Target, coactosin-like protein from Neoptera: MALPTSLDKEAIREAYEDIRSNLTDNEWAVFKFDGLKIVCAAKGLGFDEFCAEFADNERAFGYIRIQMGDEMSKRSKFLFLTWIGPEVGVMQRAKMSTDKSIIKDVINE

Starting binder, a 65-residue minibinder: MSEEEFKEFYKIALKKALKISRNAFLEVEAIYDGKTPFTLRYDKGEFRARFKDKNGKIRVYKVKQ

Structure prediction before any mutation:
Amino acid sequence: MALPTSLDKEAIREAYEDIRSNLTDNEWAVFKFDGLKIVCAAKGLGFDEFCAEFADNERAFGYIRIQMGDEMSKRSKFLFLTWIGPEVGVMQRAKMSTDKSIIKDVINE
Amino acid sequence: MSEEEFKEFYKIALKKALKISRNAFLEVEAIYDGKTPFTLRYDKGEFRARFKDKNGKIRVYKVKQ
């Protein structure tokens, strides 16, 4: 019987609002699993640092601000990333679709 | 999503996905007002992009660059 996924809802929403509303200099947030609990594992800026958060043995989600348009009409847009590393086992891989829906519901509230 | 907006998201999302993707599963989504009009998925060595146009029609592209 699969154990239910939980979330640190307040930390996740705070990180999302931080990035979405540009409250700090952070450009991205990464959410990872601490056991069965989804937590905000990192926030920061810089794309290389963002990429480094996606390890081969982990599942993770990312939320990142990108800039679109040309120099005269730049606009901020946002991407949500779902990552399943190649070393992640079958059981955790199978749960990721459901877990994605759970975190997206918290973010979209 | 207009075709111009799709091309912009696609270019940026593909560039970022290529830097991360390796042998993993990676899905990149644009989120507009709680909706997901654009998805770029990497799985089993293949990229596939999908967007919903202004008429609600789903457009699907294999990534070839």

The site combines an exposed strand edge, target F78 to I84, with a hydrophobic patch that includes target F47, I66, M68, L79, L81 and W83. The binder's first strand pairs with that edge through backbone hydrogen bonds from F25, E27 and E29, while its first helix lies across the patch. Salt bridges reach target D48, D56, R75, K100 and K104.

All structures here, and all judgments of whether binding rises, falls or holds, come from computation rather than measurement. Every swap is made in the binder, on the parent sequence, meaning the best design up to that point.

The first design, S21L, is predicted to bind far worse. Binder S21 sits in the loop between the first helix and strand, grazing target W83. Leucine finds no stable contact, and binder K19 loses its salt bridge to target D48. The added hydrophobic surface may be a poor fit for this loop.

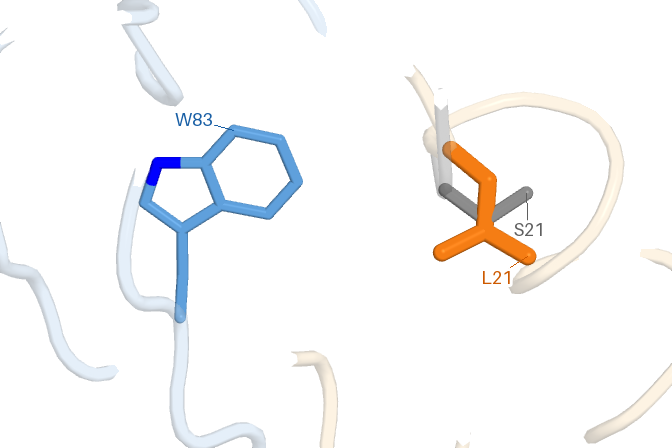
S21L beside target W83, with the old side chain gray, the new one orange and target residues blue. The close-ups each come from a single predicted structure, whose polar contacts are dashed; a bond that most other predictions lack is treated as absent in the text.

K16M, in the first helix, leaves predicted binding about the same. The lysine lies against target F47 and I66, whereas methionine touches F47, F50 and L81. A nonpolar chain suits these neighbors, but binder I20 loses contact with target F47, so gains and losses may cancel. The swap is not kept.

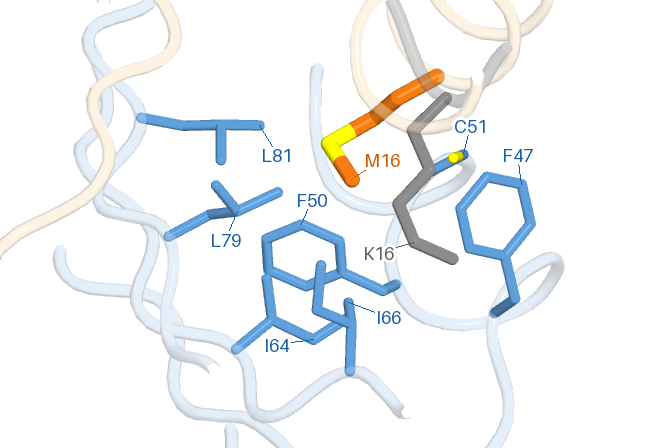
K16M among target F47, F50, I66 and L81.

With A24F, the binder is predicted to bind worse. The small loop alanine rests on target W83; phenylalanine gives up that contact and meets target P86 and R93 instead. The ring is probably too large for the spot alanine occupies.

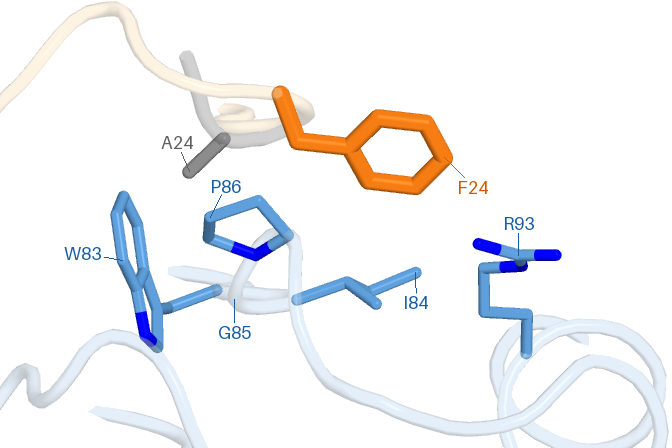
A24F with target W83, P86 and R93.

Next door, N23Q is also predicted to bind worse. Asparagine sits against target P86, but glutamine only brushes it. Both carry an amide, so the extra length seems to be what spoils the fit.

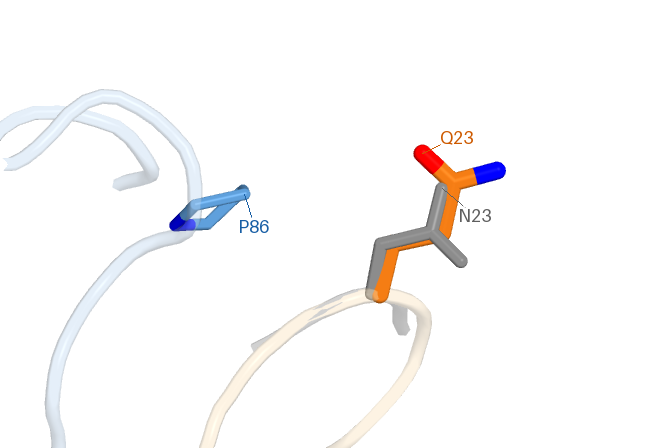
N23Q next to target P86.

E8P makes little difference to predicted binding and is set aside. The glutamate, early in the first helix, touches target M68, hydrogen-bonds to the G69 backbone and forms a salt bridge with R75. Proline makes only nonpolar contacts, with target I66 and M68. The binder shifts, and its K15 picks up a salt bridge to target D48, which may help offset the lost polar bonds.

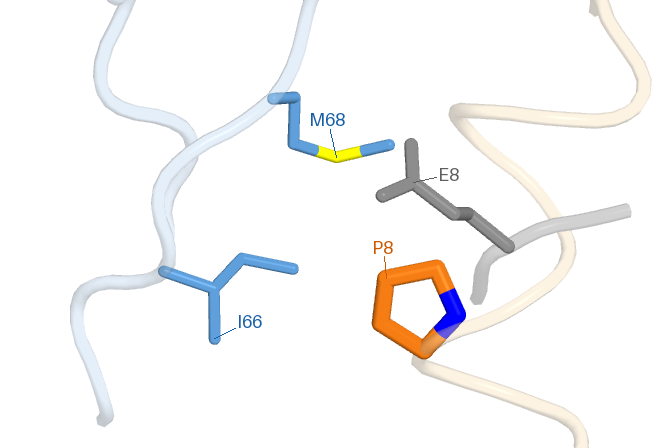
E8P near target I66 and M68, with the old binder overlaid on the new pose.

The design combining K16Y and L26E is predicted to bind far worse. No reliable placement of the binder emerges, so there are no new contacts to inspect. In the parent sequence, K16 meets target F47 and I66, and the strand residue L26 covers target L81 and W83. A bulky tyrosine could crowd the helix, or glutamate could bury a charge; the two effects cannot be separated.

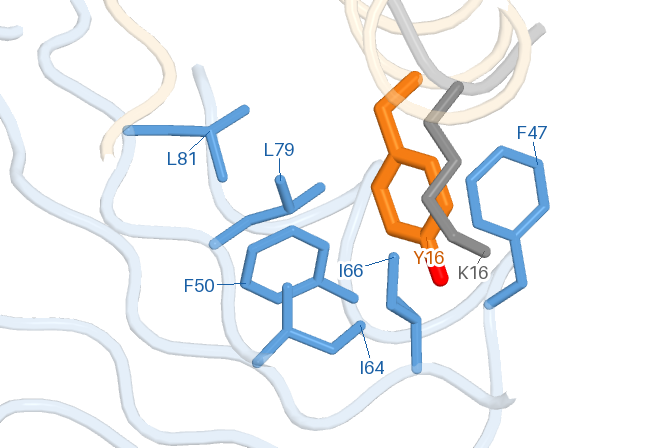
K16Y with target F47, F50, I66 and L81.

A24E with L26K is likewise predicted to bind far worse, again without a trustworthy pose. Both swaps put a charge where a nonpolar side chain lay against target W83. This design and the previous one each charge binder position 26, with opposite signs, which suggests it needs to stay hydrophobic, although neither tests it alone.

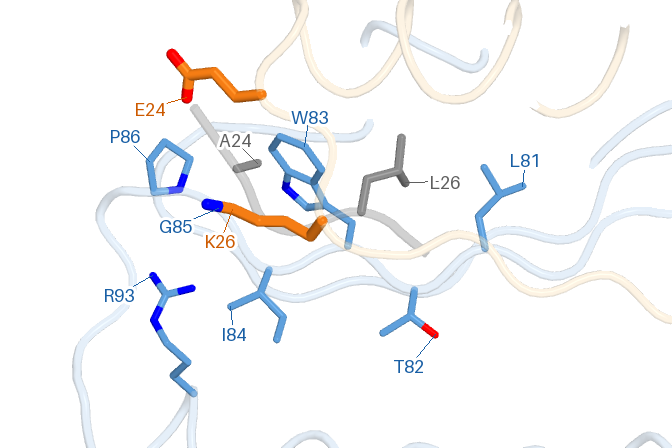
L26K and A24E around target L81, W83 and P86.

For E8R, the prediction is worse binding. Glutamate's contacts with target M68, G69 and R75 disappear, and arginine brings a positive charge close to R75. Since proline gives up the same salt bridge at little cost, repulsion is the likelier cause.

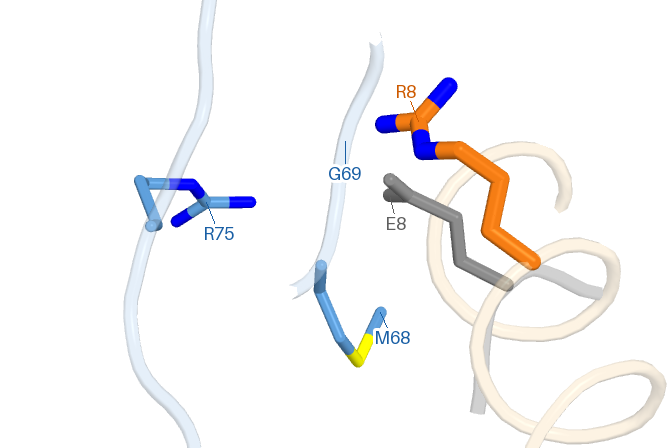
E8R with target M68, G69 and R75.

Together, E5M and K19R leave predicted binding roughly unchanged, and neither is kept. In the binder's first helix, E5 just reaches target M68, while K19 touches target F47 and pairs with D48. Neither replacement holds a lasting contact. The pose moves: binder E8 and F9 leave target M68, but binder N23 and I31 gain backbone hydrogen bonds to target R93 and F78, perhaps in compensation.

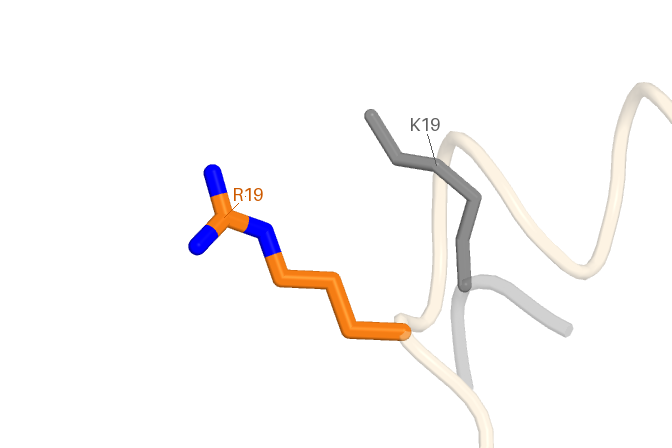
K19R with the old binder overlaid on the new pose and no target residue near enough to draw.

K16L is predicted to bind about as well as the parent sequence, which stays. Like methionine, leucine exchanges target I66 for F50 and L81 while keeping F47, and binder I20 again loses F47. The position appears to accept either an aliphatic side chain or lysine's long hydrocarbon stem.

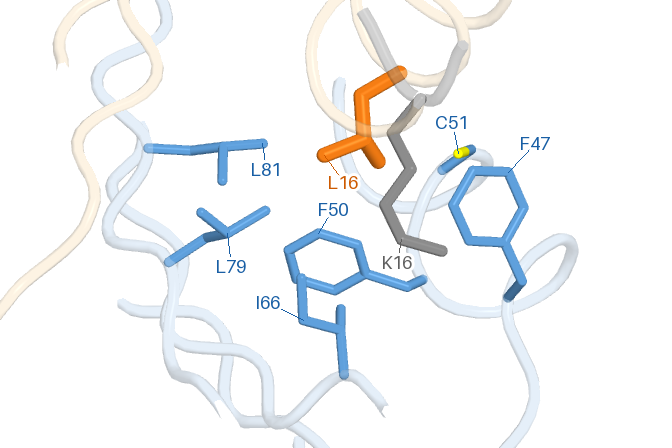
K16L among target F47, F50, I66 and L81.

F9D is predicted to bind better and becomes the parent sequence. The phenylalanine, on the first helix, spans target I66, M68, K77 and L79. Aspartate keeps only M68 of these but forms a salt bridge with target R75. Along the strand, binder I31 gains a backbone hydrogen bond to target F78, and binder E29 settles against target F80. The charge pair and longer strand pairing may outweigh the lost hydrophobic contact.

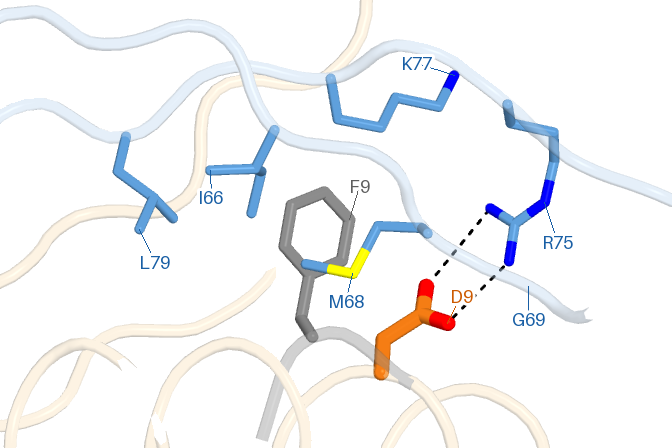
F9D with target I66, M68, R75, K77 and L79.

F38L, in the binder's second strand, is predicted to bind far worse. Phenylalanine only skims target M68, and leucine makes no consistent contact, too small a difference to explain the drop. Elsewhere, binder D9 loses its bridge to target R75 and binder I20 leaves target F50, so the ring may support the helix from within the binder.

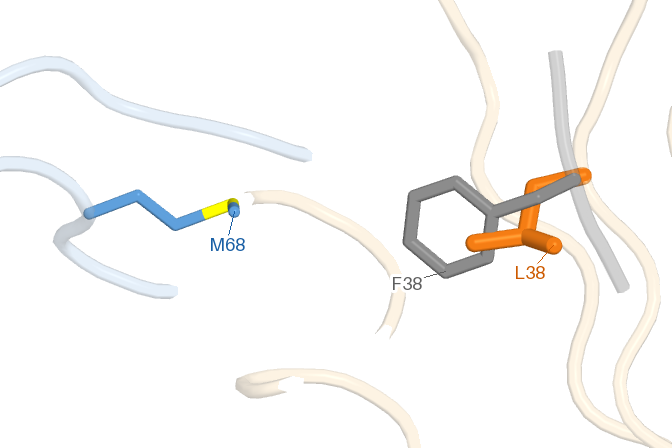
F38L near target M68.

The S21Q design is predicted to bind better and is carried forward. Glutamine, like serine, only grazes target W83, so direct contact does not explain the gain. Binder V28 gains contact with target L81, and binder E8 is no longer close to the like-charged target D70. Taken with the leucine result, this suggests the loop position prefers a polar side chain.

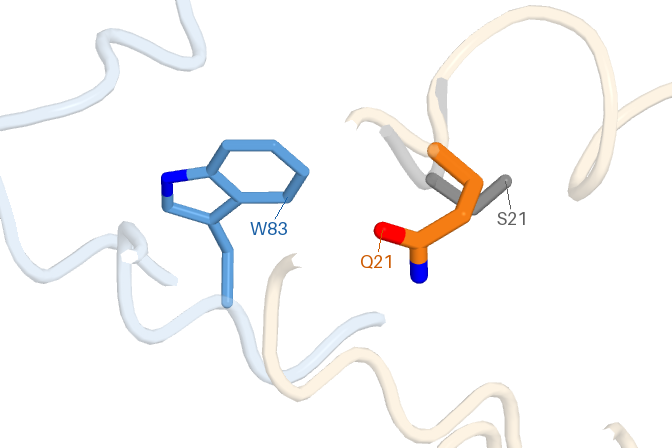
S21Q beside target W83.

Pairing D9F with R50Y gives a design predicted to bind better, and both swaps enter the parent sequence. Binder D9, by now touching only target M68, gives way to a ring that again spans target I66, M68, K77 and L79. Binder A13 also gains contact with target L79. Binder position 50, in the third strand, has no persistent target contact as either residue. Restored hydrophobic contact may help, but aspartate came out ahead earlier, and the gain cannot be assigned to either swap alone.

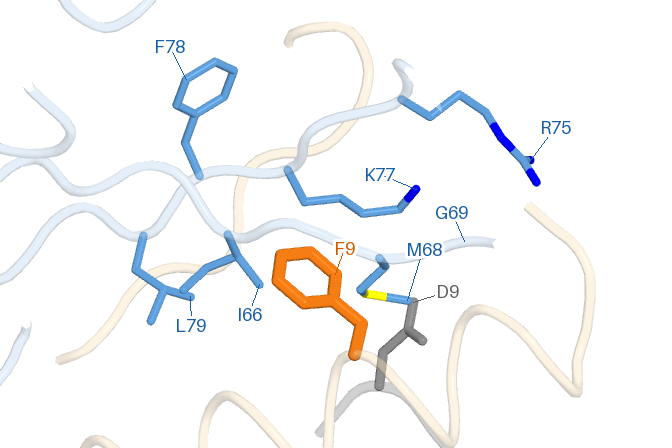
D9F with target I66, M68, K77 and L79.

Predicted binding holds about level with E29D, which is not adopted. The shorter acid keeps the backbone hydrogen bond to target F80 and the salt bridges to target K100 and K104, losing only its nonpolar contact with F80. Charge seems to matter more than length at this strand position.

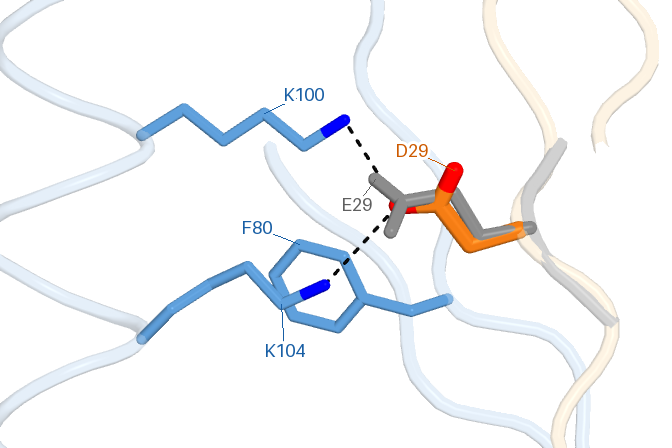
E29D with target F80, K100 and K104.

F9S together with N23A is predicted to bind far worse. Serine retains none of phenylalanine's contacts, while alanine trades a faint touch on target P86 for contact with W83. Binder I20 also comes away from target F47 and F50. Serine offers neither phenylalanine's bulk nor aspartate's charge, which could loosen the helix, but N23A may share the blame.

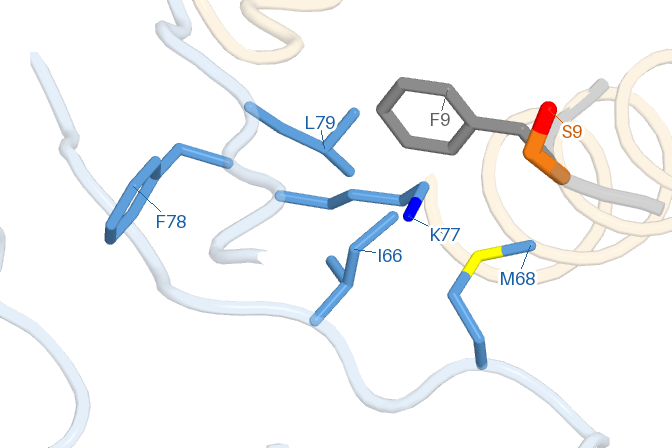
F9S with target I66, M68, K77 and L79.

The best design overall carries S21Q and R50Y, with F9 restored. It has a confidently modelled interface and is predicted to bind far better than the start, although neither changed side chain makes substantial contact with the target.

Final sequence: MSEEEFKEFYKIALKKALKIQRNAFLEVEAIYDGKTPFTLRYDKGEFRAYFKDKNGKIRVYKVKQ

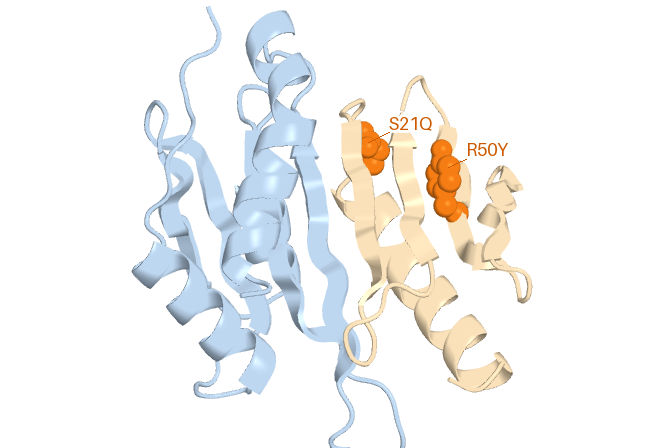
The final complex, with the target pale blue, the binder pale orange and side chains that differ from the start as orange spheres.

The predictions favor a binder whose strand pairs with target F78 to I84 through the backbones of F25, E27, E29 and I31. Nonpolar binder L26 and V28 cover target L79 and L81, while acids at binder positions 27 and 29 face target K100 and K104, with either glutamate or aspartate serving at 29.

On the helix, binder I20 fills the patch around target F47, F50 and W83, and position 16 accepts lysine, methionine or leucine. Position 9 does well with a ring over target I66, M68 and L79, or with an acid near target R75. In the binder's loop, the models favor polar glutamine at 21, asparagine at 23 and a small residue at 24, with R22 reaching target D56. Behind the interface, binder F38 is worth keeping, and Y50 is part of the best combination.

The predictions argue against a positive charge at binder position 8, leucine at 21 or 38, glutamine at 23 and a bulky ring at 24. Charge at 26 and serine at 9 also look unfavorable, though each was tried only alongside another swap.